The target is a membrane-anchored ubiquitin-fold protein from Streptophytina, possibly a single domain of it.

Target sequence: MASEDLIQVKFRLADGSDIGPSKYSPTTTVGSLKEMMLSQWPQENGPKTINDLKLINAGKILENDKTLAESRSPVSEVPGGIITMLAVVRPPMPDKNNEKLQDGSPKQTSCPCMIL

Starting antibody Fv, numbered sequentially along each chain: VH: EVQLQQSGPELVQPGASVKISCKTSGYTFTRYDMHWVKQSHGKSLEWIGGILPGNGKTSYKQSFKDKATLTVDKSSSTAYMELNSLTSEDSAVYYCATGYSFYWGQGTLVTVSA VL: DILLTQSPAILSVSPGERVSFSCRASQSVESYMHWFQQRINGSPRLLIEYISNPASGIPSRFSGSGSGTDFTLTINSVESEDIADYYCQQHQGFKGTFGSGTKLEIK

The predicted pose of the binder on its target:
Amino acid sequence: MASEDLIQVKFRLADGSDIGPSKYSPTTTVGSLKEMMLSQWPQENGPKTINDLKLINAGKILENDKTLAESRSPVSEVPGGIITMLAVVRPPMPDKNNEKLQDGSPKQTSCPCMIL
Amino acid sequence: EVQLQQSGPELVQPGASVKISCKTSGYTFTRYDMHWVKQSHGKSLEWIGGILPGNGKTSYKQSFKDKATLTVDKSSSTAYMELNSLTSEDSAVYYCATGYSFYWGQGTLVTVSA
Amino acid sequence: DILLTQSPAILSVSPGERVSFSCRASQSVESYMHWFQQRINGSPRLLIEYISNPASGIPSRFSGSGSGTDFTLTINSVESEDIADYYCQQHQGFKGTFGSGTKLEIK
């Protein structure tokens, strides 16, 4: 009987470029995958936190605390193939500073952040 | 608040060019793609092309490759679409959209009249 | 280029009815299927992204489903404010295509 096999995954960005493919343990969490992607993001002004990213597999947005194994879609996968997940930066959120025209509300202003 | 404010309506003659602007505010301009969409009167939406403001990479629907030119000005957070060699078939409302189409401009009416 | 075929062109239903919009792609679009609403004189509004995920602020009566080439937008109980045109869109490979649209009318 087969031992645990690594899962080969690549991440497709909006411009059609890819990060990976690379092999991951089935127990790897979605949050961990996002952390790796933050460090390897190829474009200027990319996501700063894992909450800035969505990963999509087979039409479902993946939750950070789920494992790669829990996030698979066996019906749509080819055995031994590469899983292609979409990696999308979350749409802009309303800027908190606009609400009050600069209150004492704590900020993402502590860095020249892309989340501004 | 995220806003995409497009330039006003254009009435132009056949053969002319027009440049439509889409000024953005309330978000980081270079983080998201910008797309342009055509809607002729009473007709469906038609994707024209998109641009990544951070690096200027563009993609166009084949039928628009010789018609439209997409550019950005990062210093003013403004996207532009230039339409050349206008004909009556170019008369339409043109939209810009960003945030994976979560935010849309108000549209710019272009009327080409002889 | 990928062709998106929407059917029917017009749906006419009574308030409170369940309605479904069909979109078929000429080839697989993976998860790059989105749905938009456009009310008269309005800009398009994103309803469903990536097949089945409601966009922020979208009422729970809207849902999406499908896979491969066949996709469906459903309104569980139609309200009068849902009078609009509905479009599917695919965006694979940084290239977009819209369907021809389905007009929803309320009797």

All structures and binding changes here come from computational prediction, not from measurement.

## Design 1: light-chain S31L

Relative to the starting design, the first incumbent, light-chain S31L is predicted to strongly disfavor complex formation. The serine, in CDR-L1, hydrogen bonds to the backbone of target G59. Leucine yields no reliable pose to inspect, but its side chain cannot make that bond and may be too bulky here.

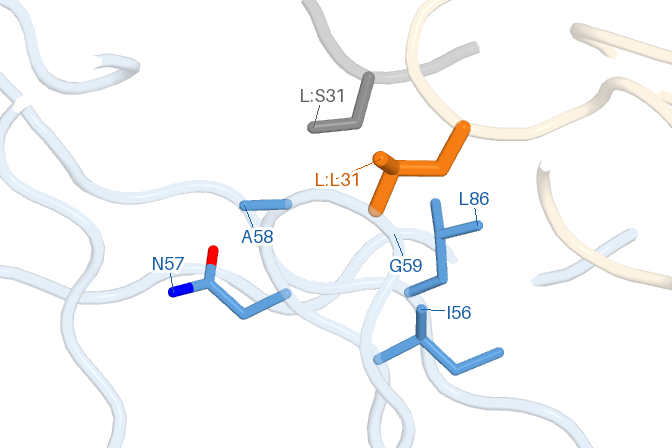
Light-chain S31L near target I56, G59 and L86, with the old side chain gray, the new one orange and target residues blue. Each close-up shows one of several predicted models, with close polar atoms joined by dashes; the text follows the consensus of the predictions, so the two can differ.

## Design 2: heavy-chain G54Y

The thing to know about heavy-chain G54Y is that it leaves the predicted interaction about the same. The CDR-H2 glycine only grazes target E44, whereas tyrosine rests against target N45 in a shifted pose. The ring seems tolerated without adding much, so the incumbent stays.

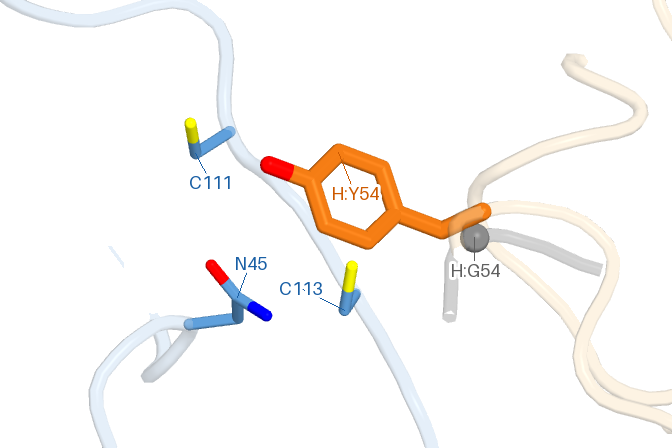
Heavy-chain G54Y near target N45, C111 and C113, with the old binder laid onto the new pose.

## Design 3: light-chain Y32I

For light-chain Y32I, the prediction is favorable. Both side chains at this CDR-L1 position pack against target L86, but the pose shifts. A compact aliphatic group may fit that leucine better than a long aromatic one, letting the surrounding loops settle. This design becomes the incumbent.

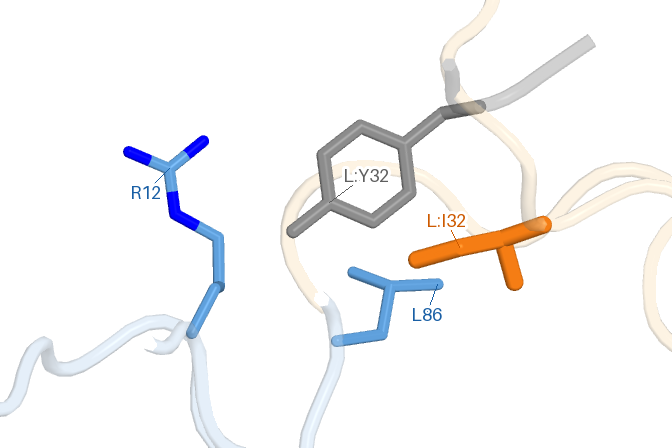
Light-chain Y32I beside target R12 and L86.

## Design 4: heavy-chain Y32W

Compared with the incumbent, heavy-chain Y32W produces looser predicted binding. This CDR-H1 tyrosine lies along target V89, R90, P91 and P92 and hydrogen bonds to the R90 backbone. Tryptophan keeps only the proline contacts, and in the shifted pose light-chain N53 loses its bond to the backbone of target I61. The larger ring probably cannot match tyrosine's combination of fit and hydrogen bonding.

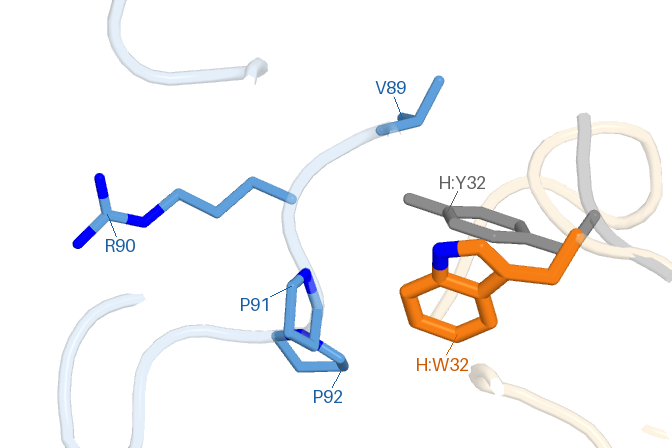
Heavy-chain Y32W against target V89, R90, P91 and P92.

## Design 5: heavy-chain Y32K

What heavy-chain Y32K does to predicted binding is reduce it sharply. No dependable pose emerges to compare with the tyrosine's contacts along target V89 to P92. A flexible, charged lysine is presumably a poor substitute for a flat ring against valine and proline. Tyrosine stays.

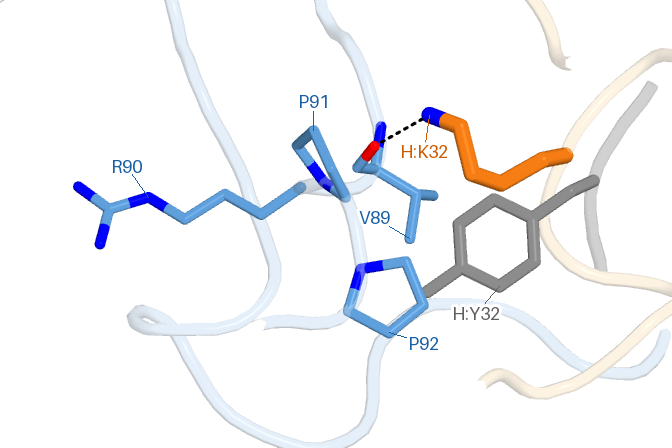
Heavy-chain Y32K by the target stretch from V89 to P92.

## Design 6: heavy-chain R31H

Relative to the incumbent, heavy-chain R31H is predicted to disfavor complex formation. The CDR-H1 arginine packs against target V89, which histidine hardly reaches as the pose moves. Arginine's long hydrocarbon stem can serve as a packing surface, and that reach may be what matters here.

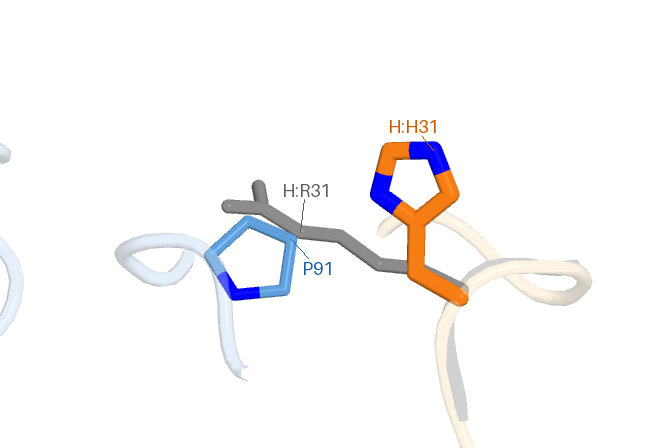
Heavy-chain R31H near target P91, with the old binder laid onto the new pose.

## Design 7: heavy-chain F102Y

The thing to know about heavy-chain F102Y is that it strengthens the predicted interaction. Either ring at this CDR-H3 position packs on target P91, a common pairing of aromatic and proline. The pose shifts, but the added hydroxyl shows no new hydrogen bond to the target, so the contacts leave the gain unexplained. The mutation joins light-chain Y32I in the incumbent.

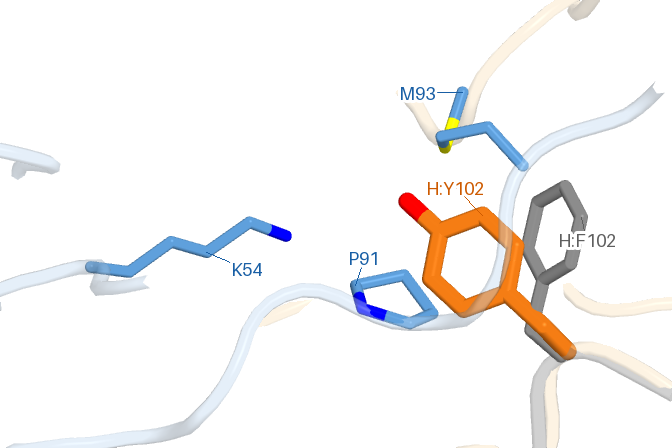
Heavy-chain F102Y among target K54, P91 and M93.

## Design 8: light-chain Y50S

For light-chain Y50S, the prediction is strongly unfavorable. The CDR-L2 tyrosine covers target I56, L86 and V88, a hydrophobic patch on the strands, while serine touches only target I61. As the pose shifts, heavy-chain Y100 leaves target V89, and light-chain S31 and S52 lose their bonds to the target G59 backbone. The ring seems to be an anchor that positions other contacts.

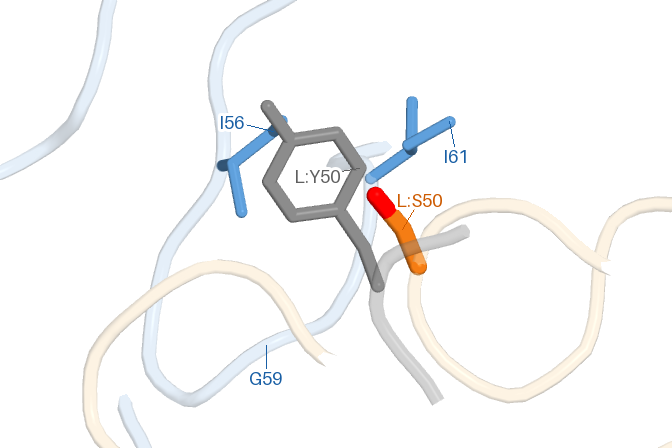
Light-chain Y50S near target I56, G59 and I61, with the old binder laid onto the new pose.

## Design 9: heavy-chain Y100G

Compared with the incumbent, heavy-chain Y100G produces roughly equivalent predicted binding. The CDR-H3 tyrosine packs on target A14, V88 and V89, and glycine keeps no stable contact. Elsewhere, heavy-chain K57 meets target D15 and heavy-chain K74 forms a salt bridge with target E44, although heavy-chain R31 nears the like-charged target K48. The new contacts may offset the lost ring, so a well-packed residue need not be essential. The incumbent keeps its tyrosine.

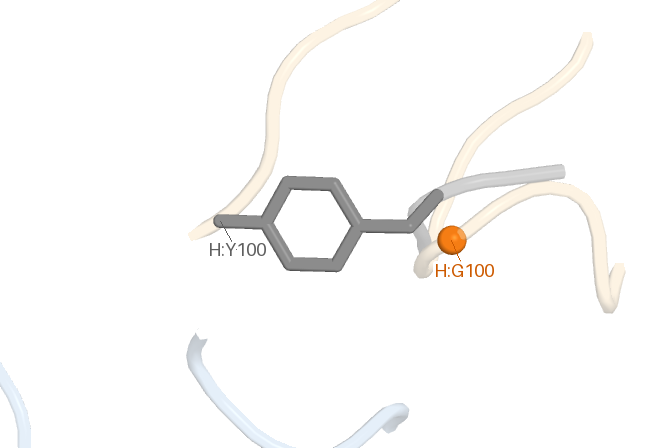
Heavy-chain Y100G, with the old binder laid onto the new pose and no target residue close enough to draw.

## Design 10: heavy-chain G99E

What heavy-chain G99E does to predicted binding is reduce it greatly. The CDR-H3 glycine just brushes target P91 and P92. Glutamate finds no lasting partner, the pose shifts, and heavy-chain Y100 loses target V89. Glycine may provide clearance, or a loop shape, that a larger charged residue cannot.

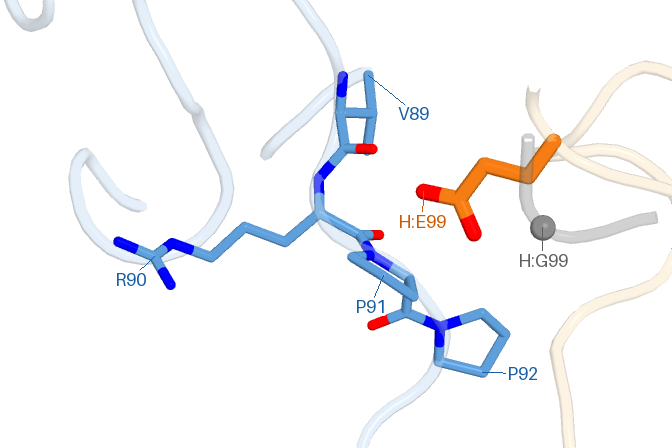
Heavy-chain G99E near target V89 to P92, with the old binder laid onto the new pose.

## Design 11: light-chain S31M

Relative to the incumbent, light-chain S31M is predicted to disfavor complex formation. Serine here bonds to the target G59 backbone and also touches target L86. Methionine packs on target R12, T84 and L86 but gives up the bond, and heavy-chain L52 loses target D15. Taken with the leucine result, this suggests that a small polar residue suits the position better than extra hydrophobic bulk.

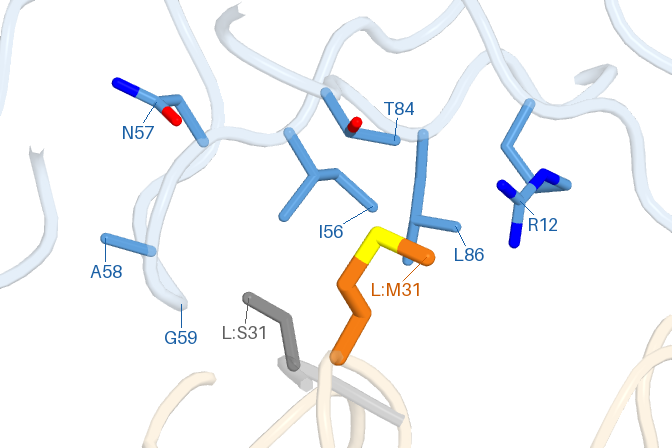
Light-chain S31M among target R12, G59, T84 and L86.

## Design 12: heavy-chain Y102N

The thing to know about heavy-chain Y102N is that it weakens the predicted interaction. Asparagine still touches target P91, in a shifted pose, but a small amide offers proline less surface than a ring does. Polarity alone therefore seems insufficient, and tyrosine remains the best of the residues tried here.

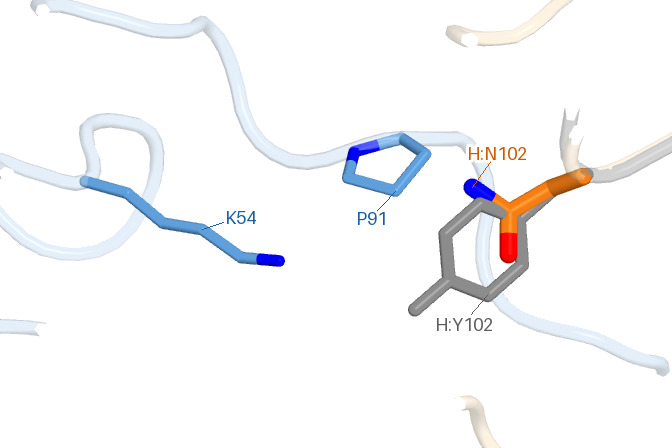
Heavy-chain Y102N beside target K54 and P91.

## Design 13: light-chain S52F

For light-chain S52F, the prediction is favorable. The CDR-L2 serine hydrogen bonds to the target G59 backbone, whereas phenylalanine packs against that residue. Glycine leaves its backbone exposed, plausibly giving the ring a flat place to rest. The gain comes even though light-chain Y50 loses target V88 and light-chain I51 loses target G59. This design is the new incumbent.

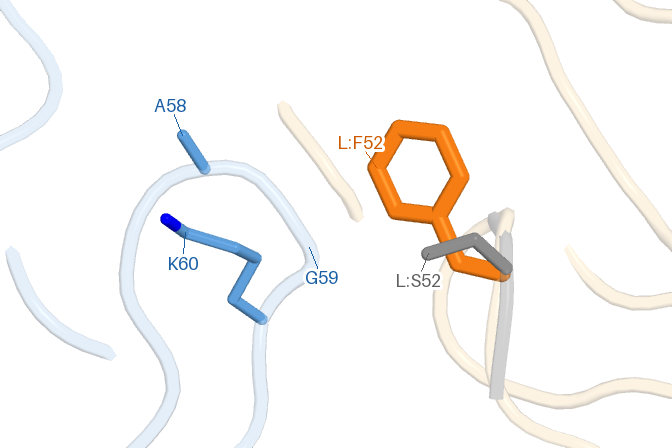
Light-chain S52F against target A58, G59 and K60.

## Design 14: light-chain I32Y

Compared with the incumbent, the reversion light-chain I32Y produces much looser predicted binding. Tyrosine packs on target L86 just as isoleucine does, and again the pose moves. The preference for isoleucine thus holds with the later mutations in place, and probably reflects shape, since the contact partner is unchanged.

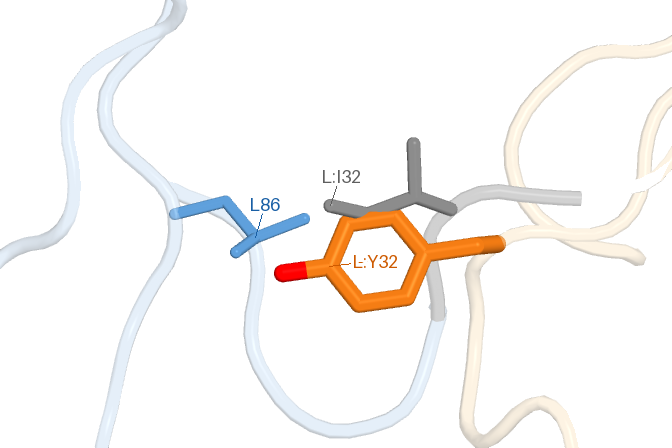
Light-chain I32Y beside target L86.

## Design 15: heavy-chain G99E

What heavy-chain G99E does to predicted binding in the current incumbent is, once again, reduce it greatly. Glycine's slight contact with target P91 and P92 gives way to a glancing one with target A14. In the shifted pose, heavy-chain V2, T28 and L52 lose target P92, N45 and D15, respectively. Such scattered losses suggest that glutamate disturbs how the heavy chain sits.

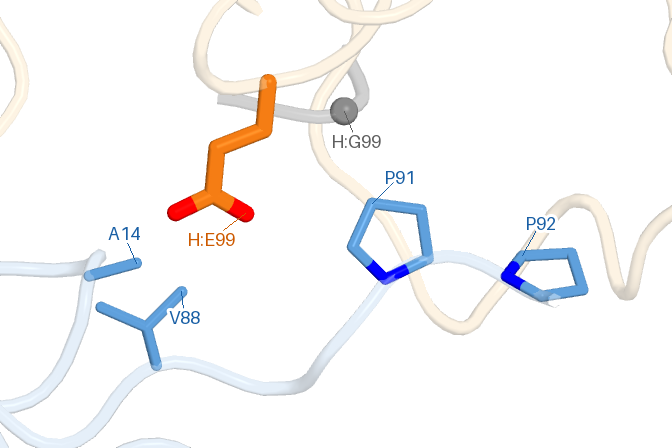
Heavy-chain G99E among target A14, V88, P91 and P92.

## Design 16: light-chain G93Y

Relative to the incumbent, light-chain G93Y is predicted to disfavor complex formation. The CDR-L3 glycine has no consistent target contact, while tyrosine hydrogen bonds to target R12 and packs on both R12 and target G16. These added contacts do not explain the decline, though the loop may depend on glycine's flexibility.

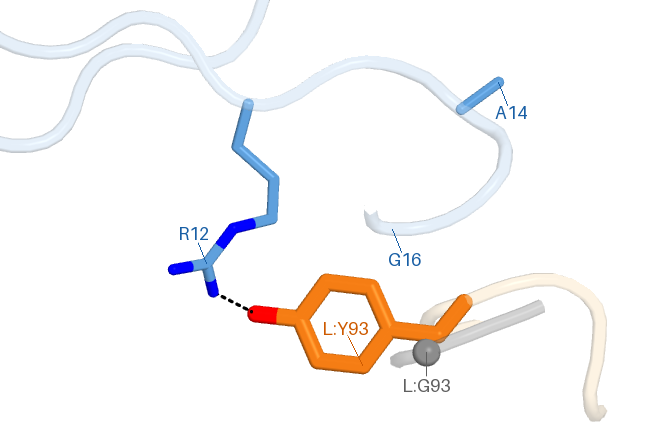
Light-chain G93Y near target R12, A14 and G16.

## What the predictions favor

The best design overall is design 13, carrying light-chain Y32I and S52F and heavy-chain F102Y. Its predicted binding is far better than that of the starting design, with moderate confidence in the modelled interface.

Final sequence: VH: EVQLQQSGPELVQPGASVKISCKTSGYTFTRYDMHWVKQSHGKSLEWIGGILPGNGKTSYKQSFKDKATLTVDKSSSTAYMELNSLTSEDSAVYYCATGYSYYWGQGTLVTVSA VL: DILLTQSPAILSVSPGERVSFSCRASQSVESIMHWFQQRINGSPRLLIEYIFNPASGIPSRFSGSGSGTDFTLTINSVESEDIADYYCQQHQGFKGTFGSGTKLEIK

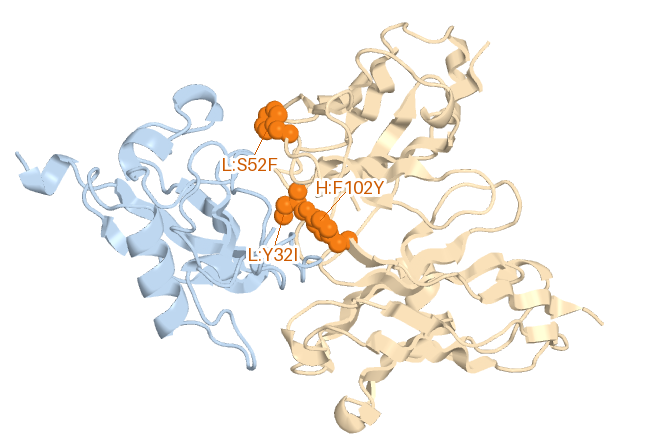
The whole final complex, with the target pale blue, the binder pale orange and side chains that differ from the start as orange spheres.

On the target's strands, the predictions favor a large ring, light-chain Y50, over I56 and L86, with the compact aliphatic light-chain I32 also against L86. Along target V89 to P92, they favor tyrosines at heavy-chain 32 and 102, a long side chain such as arginine at heavy-chain 31, and glycine at heavy-chain 99. Near target G59, an aromatic ring suits light-chain 52, while serine fares best at light-chain 31, although its backbone bond is not seen in the final model.

Salt bridges from light-chain E49 to target K54 and from heavy-chain K74 to target E44 also appear in that model, but neither binder residue is mutated, so their value is untested. Heavy-chain 54 and 100 appear tolerant, each on the evidence of a single mutation.

The predictions argue against shrinking light-chain Y50 or heavy-chain Y102, replacing heavy-chain Y32 with tryptophan or lysine, putting glutamate at heavy-chain 99, and adding bulk at light-chain 31, 32 or 93. This target appears to reward well-fitted side chains on its hydrophobic strands and prolines more than it rewards extra contacts.